Side-chain substitutions in a minibinder against a DUF4265 domain-containing protein

The starting design is a 74-residue minibinder that sits against its target, a DUF4265 domain-containing protein from Actinomycetes, using three strands, a helix and neighbouring loops. All structures and outcomes described here are computed predictions, not experimental measurements.

Target sequence: MSSETSSAPSGGESAPAGKPERLYKVAFDLPDETAEWAHASSERLWTGKTSVQMEVQVRNTPFYMKGIAFGDIVRVRADHERRELVFEEFVSEAGHSTVRVIIKDDDAKDAIDAMLRSFECSWEIDTTGYLWAIDVPPHVDYAPMRVALLRVADEGKIGIEEGALARAHRDGLGLSESDR

Starting design: MVLEALYSKENKLAYIRYKTKDGEEKYLYIMLADGEELTPEDIENADDEDEIALGPEDIEEIVEYFRKNAEVIE

Predicted structure:
């Protein structure tokens, strides 16, 4: 018998595996200029159902779509000819930002990887290895991260795109609300 | 009456087109993981643009039809 019966196990995900949350893809149609260089008319993102019919939560970070970040709530419409759900309207943010990096020099990959770990960001890398989609969570102070990224960009080693900046991240940079 | 049933493996989405007793065509979009069976509860909670007005027998008919006939697409 053990006096430690109330202790939570320390082995990570030791609770019984629950049923995985169901996710499905929603199509985000791309503007013509973005669609051209992405070689796709739409970007499909993983989303989870919310308590509101036809509203979903974005569950990965976009490579191409602008104005959308992880955790955002969006409204969708049904497109019965395509047999899919399609992004219709932004509803609200969860405070995550989307930043994208194009690797121009392979030497930069280790530095970017280390930087993202240091700032506790998550990221996805496309099939080319050169396009990185970065999720900047709400607790990250984006100002010093942006400075670090711009330093690497000034060396010509990366390109940067700020796909969507959450309110707190914009406020930390001194940007207006209209830059959303 | 079910008119069409598809499952997209890429999108993890079940799509069902059916005709109501009034002759209207309606649509159900259901999140469904690979290998999971469609249940009556999934029909009741499906995303659609219209309020669902299906009785238990109609729901069971849709579930059975999907199980037997759904075309799997990539």
């Amino acid at each position: 018998m053990s006096s430690e019966t109330s202790s939570a196990p320390s082995g990570g995900e030791s609770a019984p595996a629950g049923k995985p949350e169901r996710l499905y893809k929603v199509a985000f149609d791309l503007p013509d200029e973005t669609a051209e260089w992405a070689h796709a008319s739409s970007e499909r993102l993983w989303t989870g159902k919310t308590s509101v019919q036809m509203e979903v939560q974005v569950r990965n970070t976009p490579f191409y779509m602008k104005g959308i970040a992880f955790g955002d709530i969006v409204r969708v419409r049904a497109d019965h000819e395509r047999r899919e759900l399609v992004f219709e309207e932004f509803v609200s943010e969860a405070g995550h930002s989307t930043v994208r990096v194009i690797i121009k020099d392979d030497d930069a990959k280790d530095a970017i990887d280390a930087m993202l770990r240091s700032f506790e960001c998550s990221w996805e890398i496309d099939t080319t290895g050169y396009l990185w989609a970065i999720d900047v969570p709400p607790h990250v102070d984006y100002a010093p991260m942006r400075v670090a990224l711009l330093r690497v960009a000034d060396e010509g080693k990366i390109g940067i795109e700020e796909g969507a900046l959450a309110r707190a991240h914009r406020d930390g940079l001194g940007l207006s609300e209209s830059d959303r | 009456m079910v008119l069409e049933a598809l499952y997209s493996k890429e999108n993890k989405l079940a799509y069902i087109r059916y005709k109501t007793k009034d002759g209207e065509e309606k649509y159900l979009y259901i999140m469904l993981a690979d290998g999971e069976e469609l249940t009556p509860e999934d029909i009741e909670n499906a995303d659609d643009e219209d309020e669902i007005a299906l009785g238990p027998e109609d729901i069971e008919e849709i579930v059975e039809y999907f199980r037997k006939n759904a075309e799997v697409i990539e």

Binder Tyr29 lies against target Ala78, His80, Arg83, Glu84 and Leu85, while binder Glu4, Leu6 and Tyr15 gather around that same arginine. Binder Lys12, Leu13 and Met31 contact target Tyr24, and binder Glu36 and Asp42 form salt bridges with target Arg22. The binder loop from Asn45 to Glu49 adds hydrogen bonds. Each variant is made from, and compared with, the best design so far, called the incumbent.

Once K12N and D48S are made, the binder is predicted to grip the target more tightly than the starting design does. In the second strand, Asn12 keeps the lysine's contacts with target Tyr24 and Trp46 and adds a hydrogen bond to the backbone of target Leu23. Binder Ser48, like the aspartate, only grazes the target. The new bond is a plausible cause, although neither substitution is tested alone. Both are carried forward.

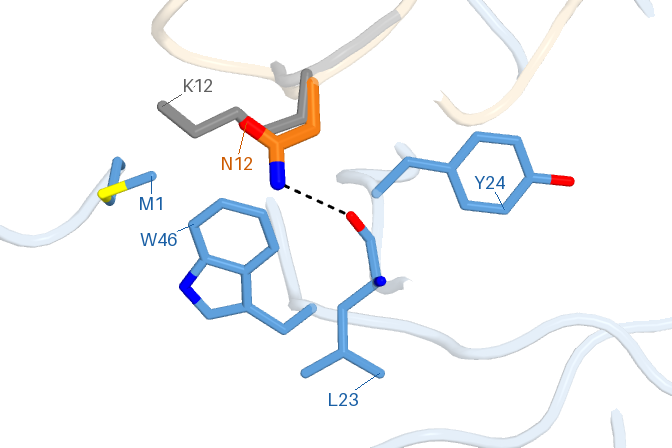
K12N with target Met1, Leu23, Tyr24 and Trp46; in close-ups the old side chain is gray, the new one orange and target residues blue. Only one of the repeated predictions is pictured each time, with dashes for its possible hydrogen bonds; some don't hold up in repeat predictions, and the text doesn't count them.

For L13E with Y27E, predicted binding deteriorates sharply relative to the incumbent. Binder Leu13 and Tyr27 normally rest on target Tyr24 and His80, respectively, and the variant cannot be placed reliably on the target. Carboxylates are probably poor replacements for side chains that cover these rings, but the loss cannot be divided between them.

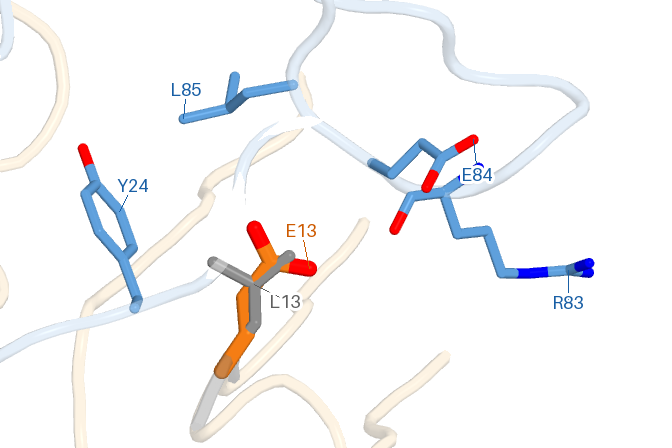
L13E, overlaid on the incumbent's pose, with target Tyr24, Arg83, Glu84 and Leu85.

By the model's reckoning, the N11Q/E49V variant is about as good a binder as the incumbent. Binder Gln11 retains the backbone hydrogen bond with target Lys25 and gains a bond to target Glu84, whereas binder Val49 loses the glutamate's bond to the backbone of target Ala78. These loop changes may cancel, or each may matter little. Neither is kept.

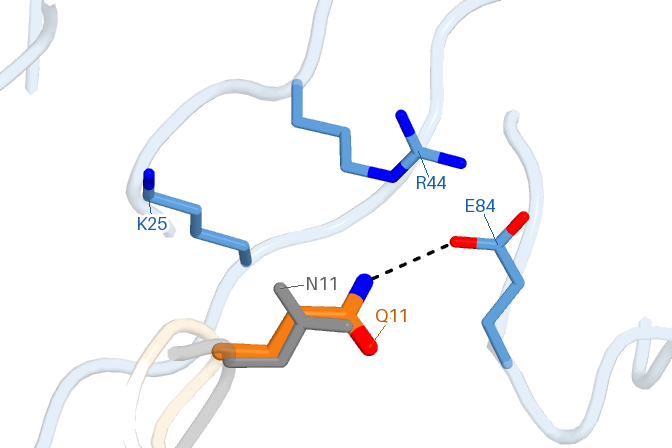
N11Q with target Lys25, Arg44 and Glu84.

Introduced into the binder, K9W gives a predicted affinity that is essentially conserved. Neither side chain makes lasting target contact from this loop position, so the large ring appears to have nothing to cover.

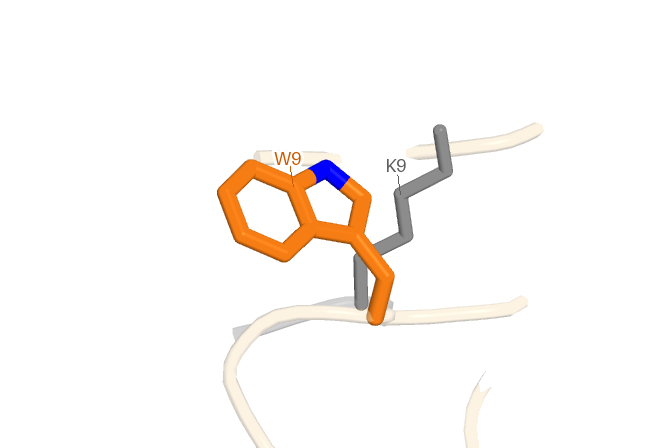
K9W, with no target residue near enough to draw.

The affinity computed for Y27D marks a decline from the incumbent. In the third strand, Asp27 still touches target His80 and even hydrogen-bonds to it, but binder Tyr29 loses its packing against that histidine, and contacts with target Leu23 and Leu85 also lapse. A short, charged group apparently cannot replace the ring's support of the surrounding interface, and the tyrosine stays.

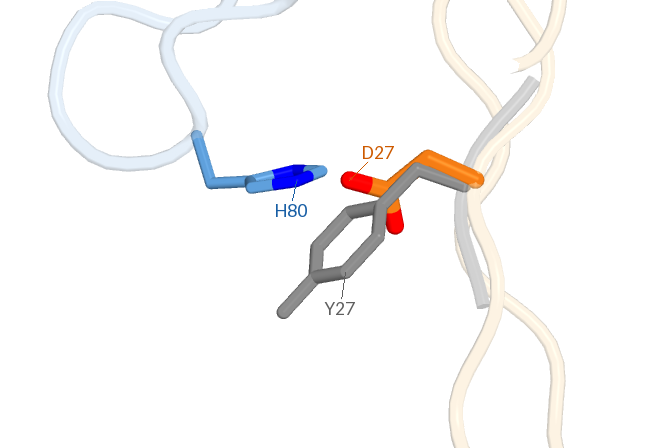
Y27D with target His80.

Once D47Q is made, the binder is expected to hold the target more tightly than the incumbent does. This loop residue gives up its salt bridge with target Lys49 but keeps hydrogen bonds to target Tyr24 and the Met54 backbone, along with contacts to Met54 and Leu85. The backbone of binder Ser48 gains a bond to target Gln53. The longer side chain may let the loop settle more comfortably, and D47Q is carried forward.

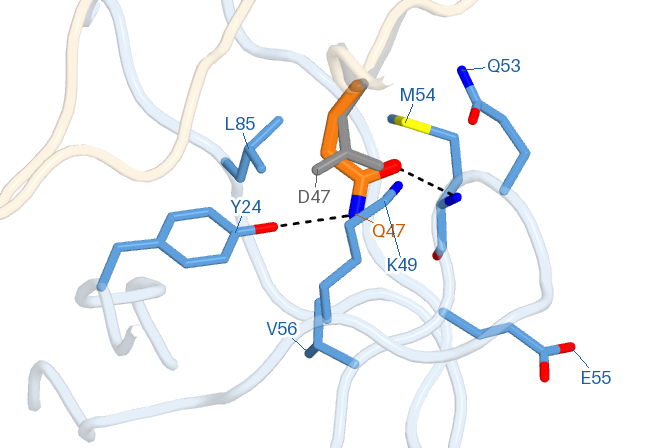
D47Q with target Tyr24, Lys49, Gln53, Met54, Glu55, Val56 and Leu85.

For M31P with Q47E, modelled binding improves relative to the incumbent. Binder Glu47 keeps the glutamine's contacts and restores the salt bridge with target Lys49, combining the longer reach with the original charge. In the third strand, Pro31 preserves the backbone hydrogen bond to target Arg22 and contact with Arg22 and Tyr24, but drops the methionine's contacts with target Leu23 and Lys49. The charge pair, proline's rigidity or both could be responsible. Both substitutions join the incumbent.

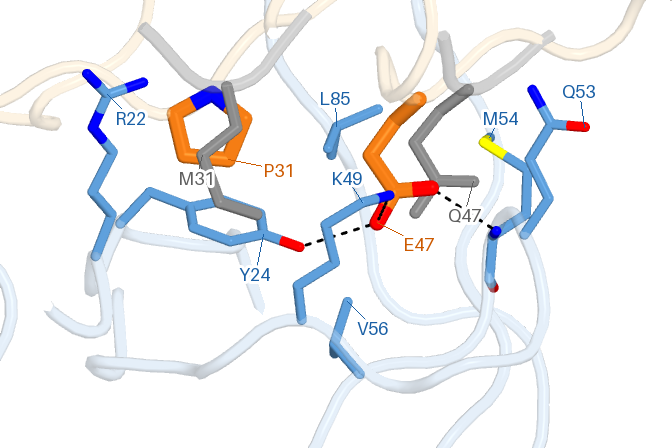
Q47E and M31P with target Arg22, Tyr24, Lys49, Gln53, Met54, Val56 and Leu85.

By the model's reckoning, the E4R/Y27M variant is a far weaker binder than the incumbent. In the first strand, Arg4 replaces a salt bridge to target Arg83 with a nearby positive charge, and binder Tyr29 loses contact with that target arginine. Binder Met27 still lies against target His80. Repulsion is a likely cause, though removal of the aromatic ring may contribute.

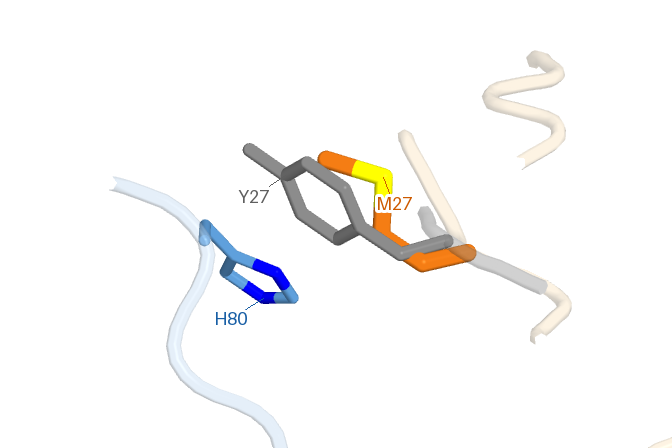
Y27M with target His80.

Introduced together, E4P and L6R give a predicted affinity that is severely compromised. Binder Pro4 abandons the salt bridge with target Arg83, and binder Arg6 sets a like charge beside it where leucine offered a nonpolar surface. Proline may also disturb the first strand. The effects are not separated, but the surroundings of target Arg83 again appear sensitive.

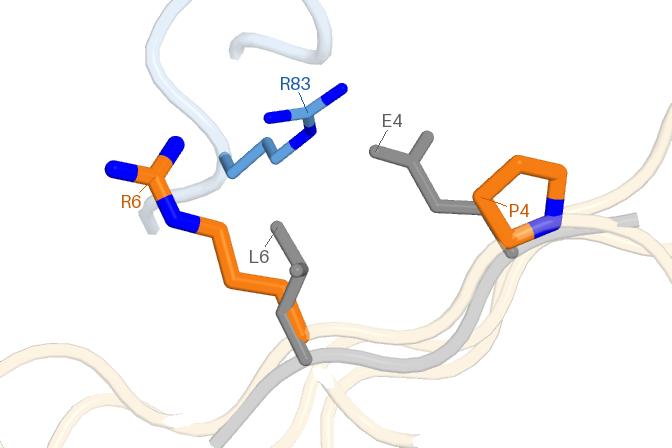
L6R and E4P with target Arg83.

The affinity computed for Y29R with E47I shows a steep decline from the incumbent, and no dependable binding arrangement emerges. The pair removes the binder tyrosine that spans the target patch around His80 and the glutamate that bonds to target Tyr24, Lys49 and Met54. Arginine would plausibly be repelled by target Arg83, and an isoleucine side chain cannot make those polar bonds. Either could account for the loss.

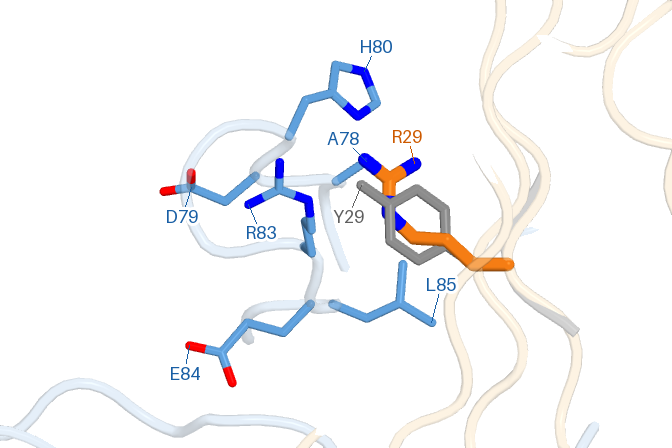
Y29R, overlaid on the incumbent's pose, with target Ala78, Asp79, His80, Arg83, Glu84 and Leu85.

Once E10D is made, the binder is predicted to grip about as tightly as the incumbent does. Binder Glu10 only brushes target Lys25 and Trp46 in the incumbent, while Asp10 makes a backbone hydrogen bond to that lysine. The extra loop bond brings no evident benefit, and the substitution is set aside.

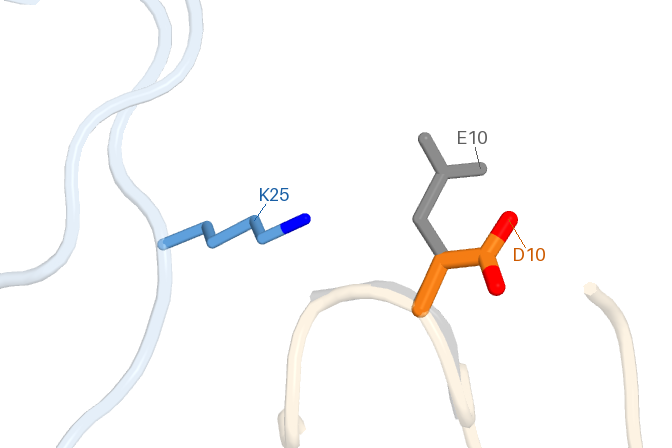
E10D with target Lys25.

For V72I, predicted binding persists more or less unchanged. This fourth-strand position makes no sustained target contact with either branched side chain.

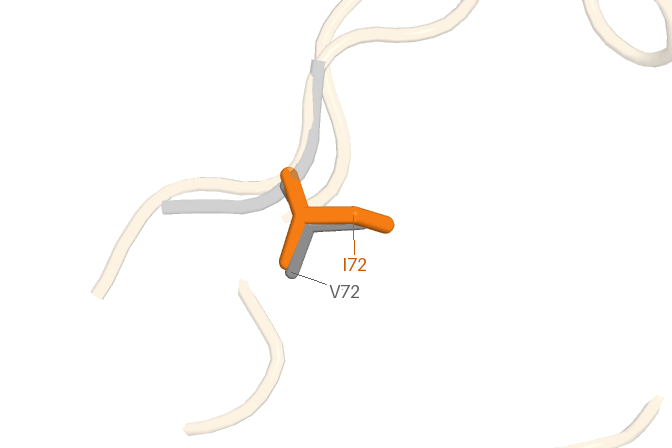
V72I, with no target residue near enough to draw.

By the model's reckoning, the N12S/E49R variant roughly equals the incumbent. Binder Ser12 keeps contact with target Trp46 but loses Tyr24 and the bond to Leu23. Binder Arg49 trades target Ala78 for contact with Met54, a bond to the Val76 backbone and a salt bridge with Glu88, while approaching the like charge of target Arg75. Binder Glu10 also pairs with target Lys25. Gains may offset losses, and the incumbent stands.

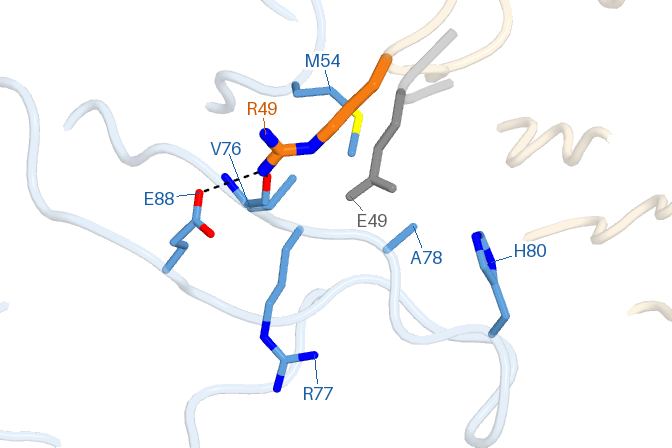
E49R with target Met54, Val76, Arg77, Ala78, His80 and Glu88.

Introduced into binder loops, N11E and A33V give a modelled affinity that is largely conserved. Glu11 keeps the backbone bond with target Lys25 and pairs with target Arg44, but nearby target Glu84 may counter that attraction. Binder Val33 reaches target Arg22, which alanine does not, yet the pair shows no net gain.

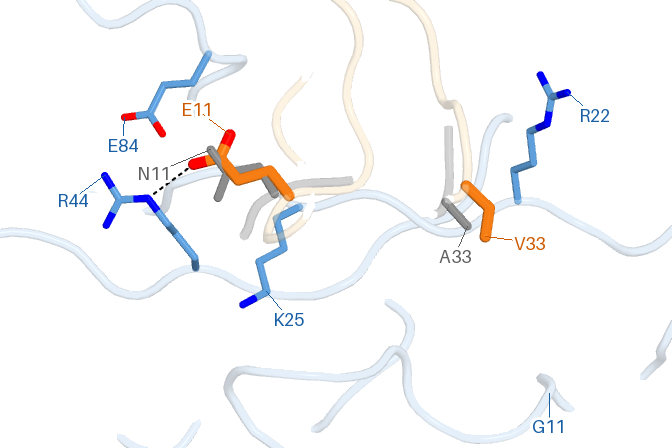
N11E and A33V with target Gly11, Arg22, Lys25, Arg44 and Glu84.

The affinity computed for A33E shows no real departure from the incumbent. The glutamate only skims target Glu21, Arg22 and Leu23, suggesting that this loop position is too peripheral to matter much.

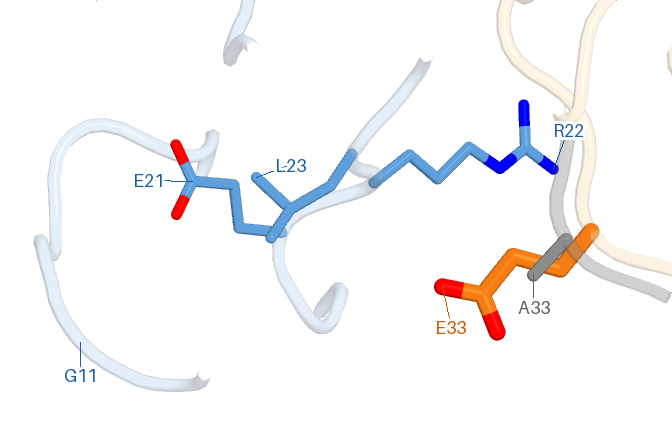
A33E with target Gly11, Glu21, Arg22 and Leu23.

Once E71K is made, the binder is expected to hold on about as firmly as the incumbent does. The charge reversal falls in the fourth strand, where neither residue has a steady target partner.

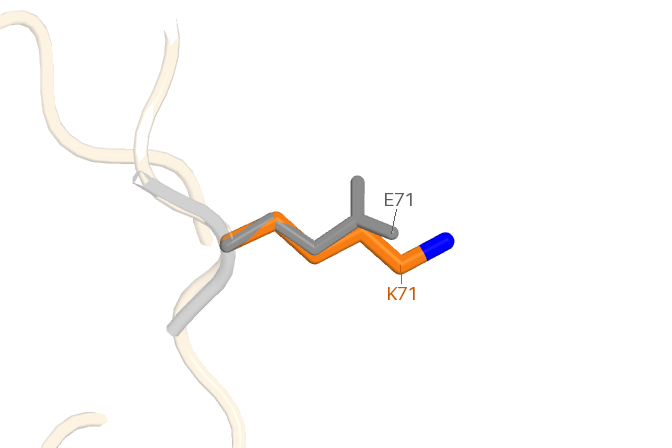
E71K, with no target residue near enough to draw.

For E37D with E41Q, computed binding stays close to the incumbent's. Either acid at binder loop position 37 merely grazes target Arg22, and Gln41 in the first helix gives up only a glancing contact with target Lys19.

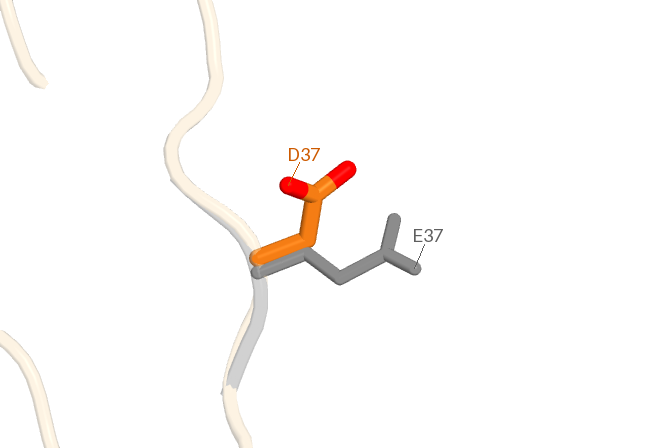
E37D, with no target residue near enough to draw.

By the model's reckoning, the N11Q/E25I variant binds about as well as the incumbent. Binder Gln11 again adds a hydrogen bond to target Glu84, while position 25 in the binder's third strand has no steady contact before or after. The added bond therefore seems to be worth little.

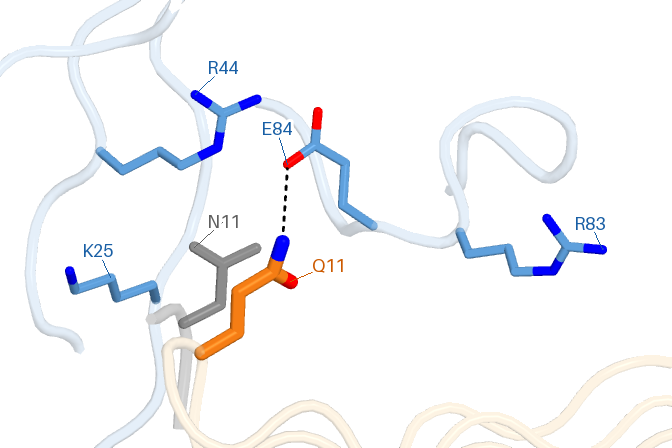
N11Q with target Lys25, Arg44, Arg83 and Glu84.

The best design overall carries K12N, M31P, D47E (by way of glutamine) and D48S. It is predicted to bind far better than the starting design, with a confidently modelled interface.

Final design: MVLEALYSKENNLAYIRYKTKDGEEKYLYIPLADGEELTPEDIENAESEDEIALGPEDIEEIVEYFRKNAEVIE

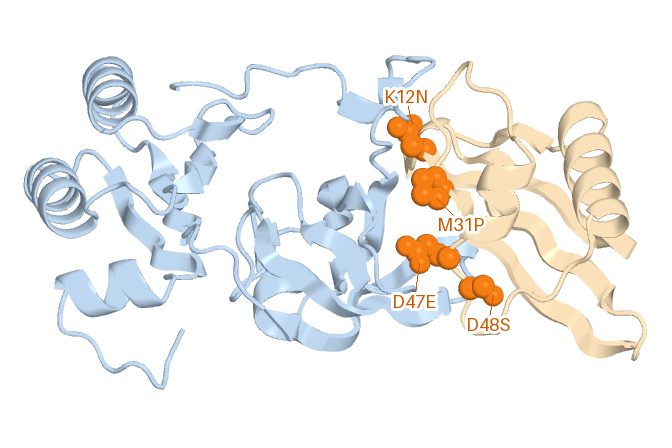
The whole final complex, with the target pale blue, the binder pale orange and side chains that differ from the start as orange spheres.

The predictions favor a binder that meets this target's basic residues with acids and covers its rings with nonpolar surface. Around target His80 and Arg83, that means binder Glu4, a nonpolar Leu6 and tyrosines at 15, 27 and 29. Along target Arg22 to Lys25, it means binder Asn12 for hydrogen bonding, Leu13 and Pro31 for packing, and acids at 36 and 42. At binder position 47, a longer polar side chain is favored over aspartate, with glutamate also pairing with target Lys49. Only positions 27 and 47 among these are tested singly; the rest are inferred from paired substitutions or contacts alone. The predictions disfavor positive charge near target Arg83, acids in place of binder Tyr27 and possibly Leu13, and the joint loss of binder Tyr29 and Glu47. The substitutions tried at the rim or away from the interface offer little, even when they add a hydrogen bond or salt bridge.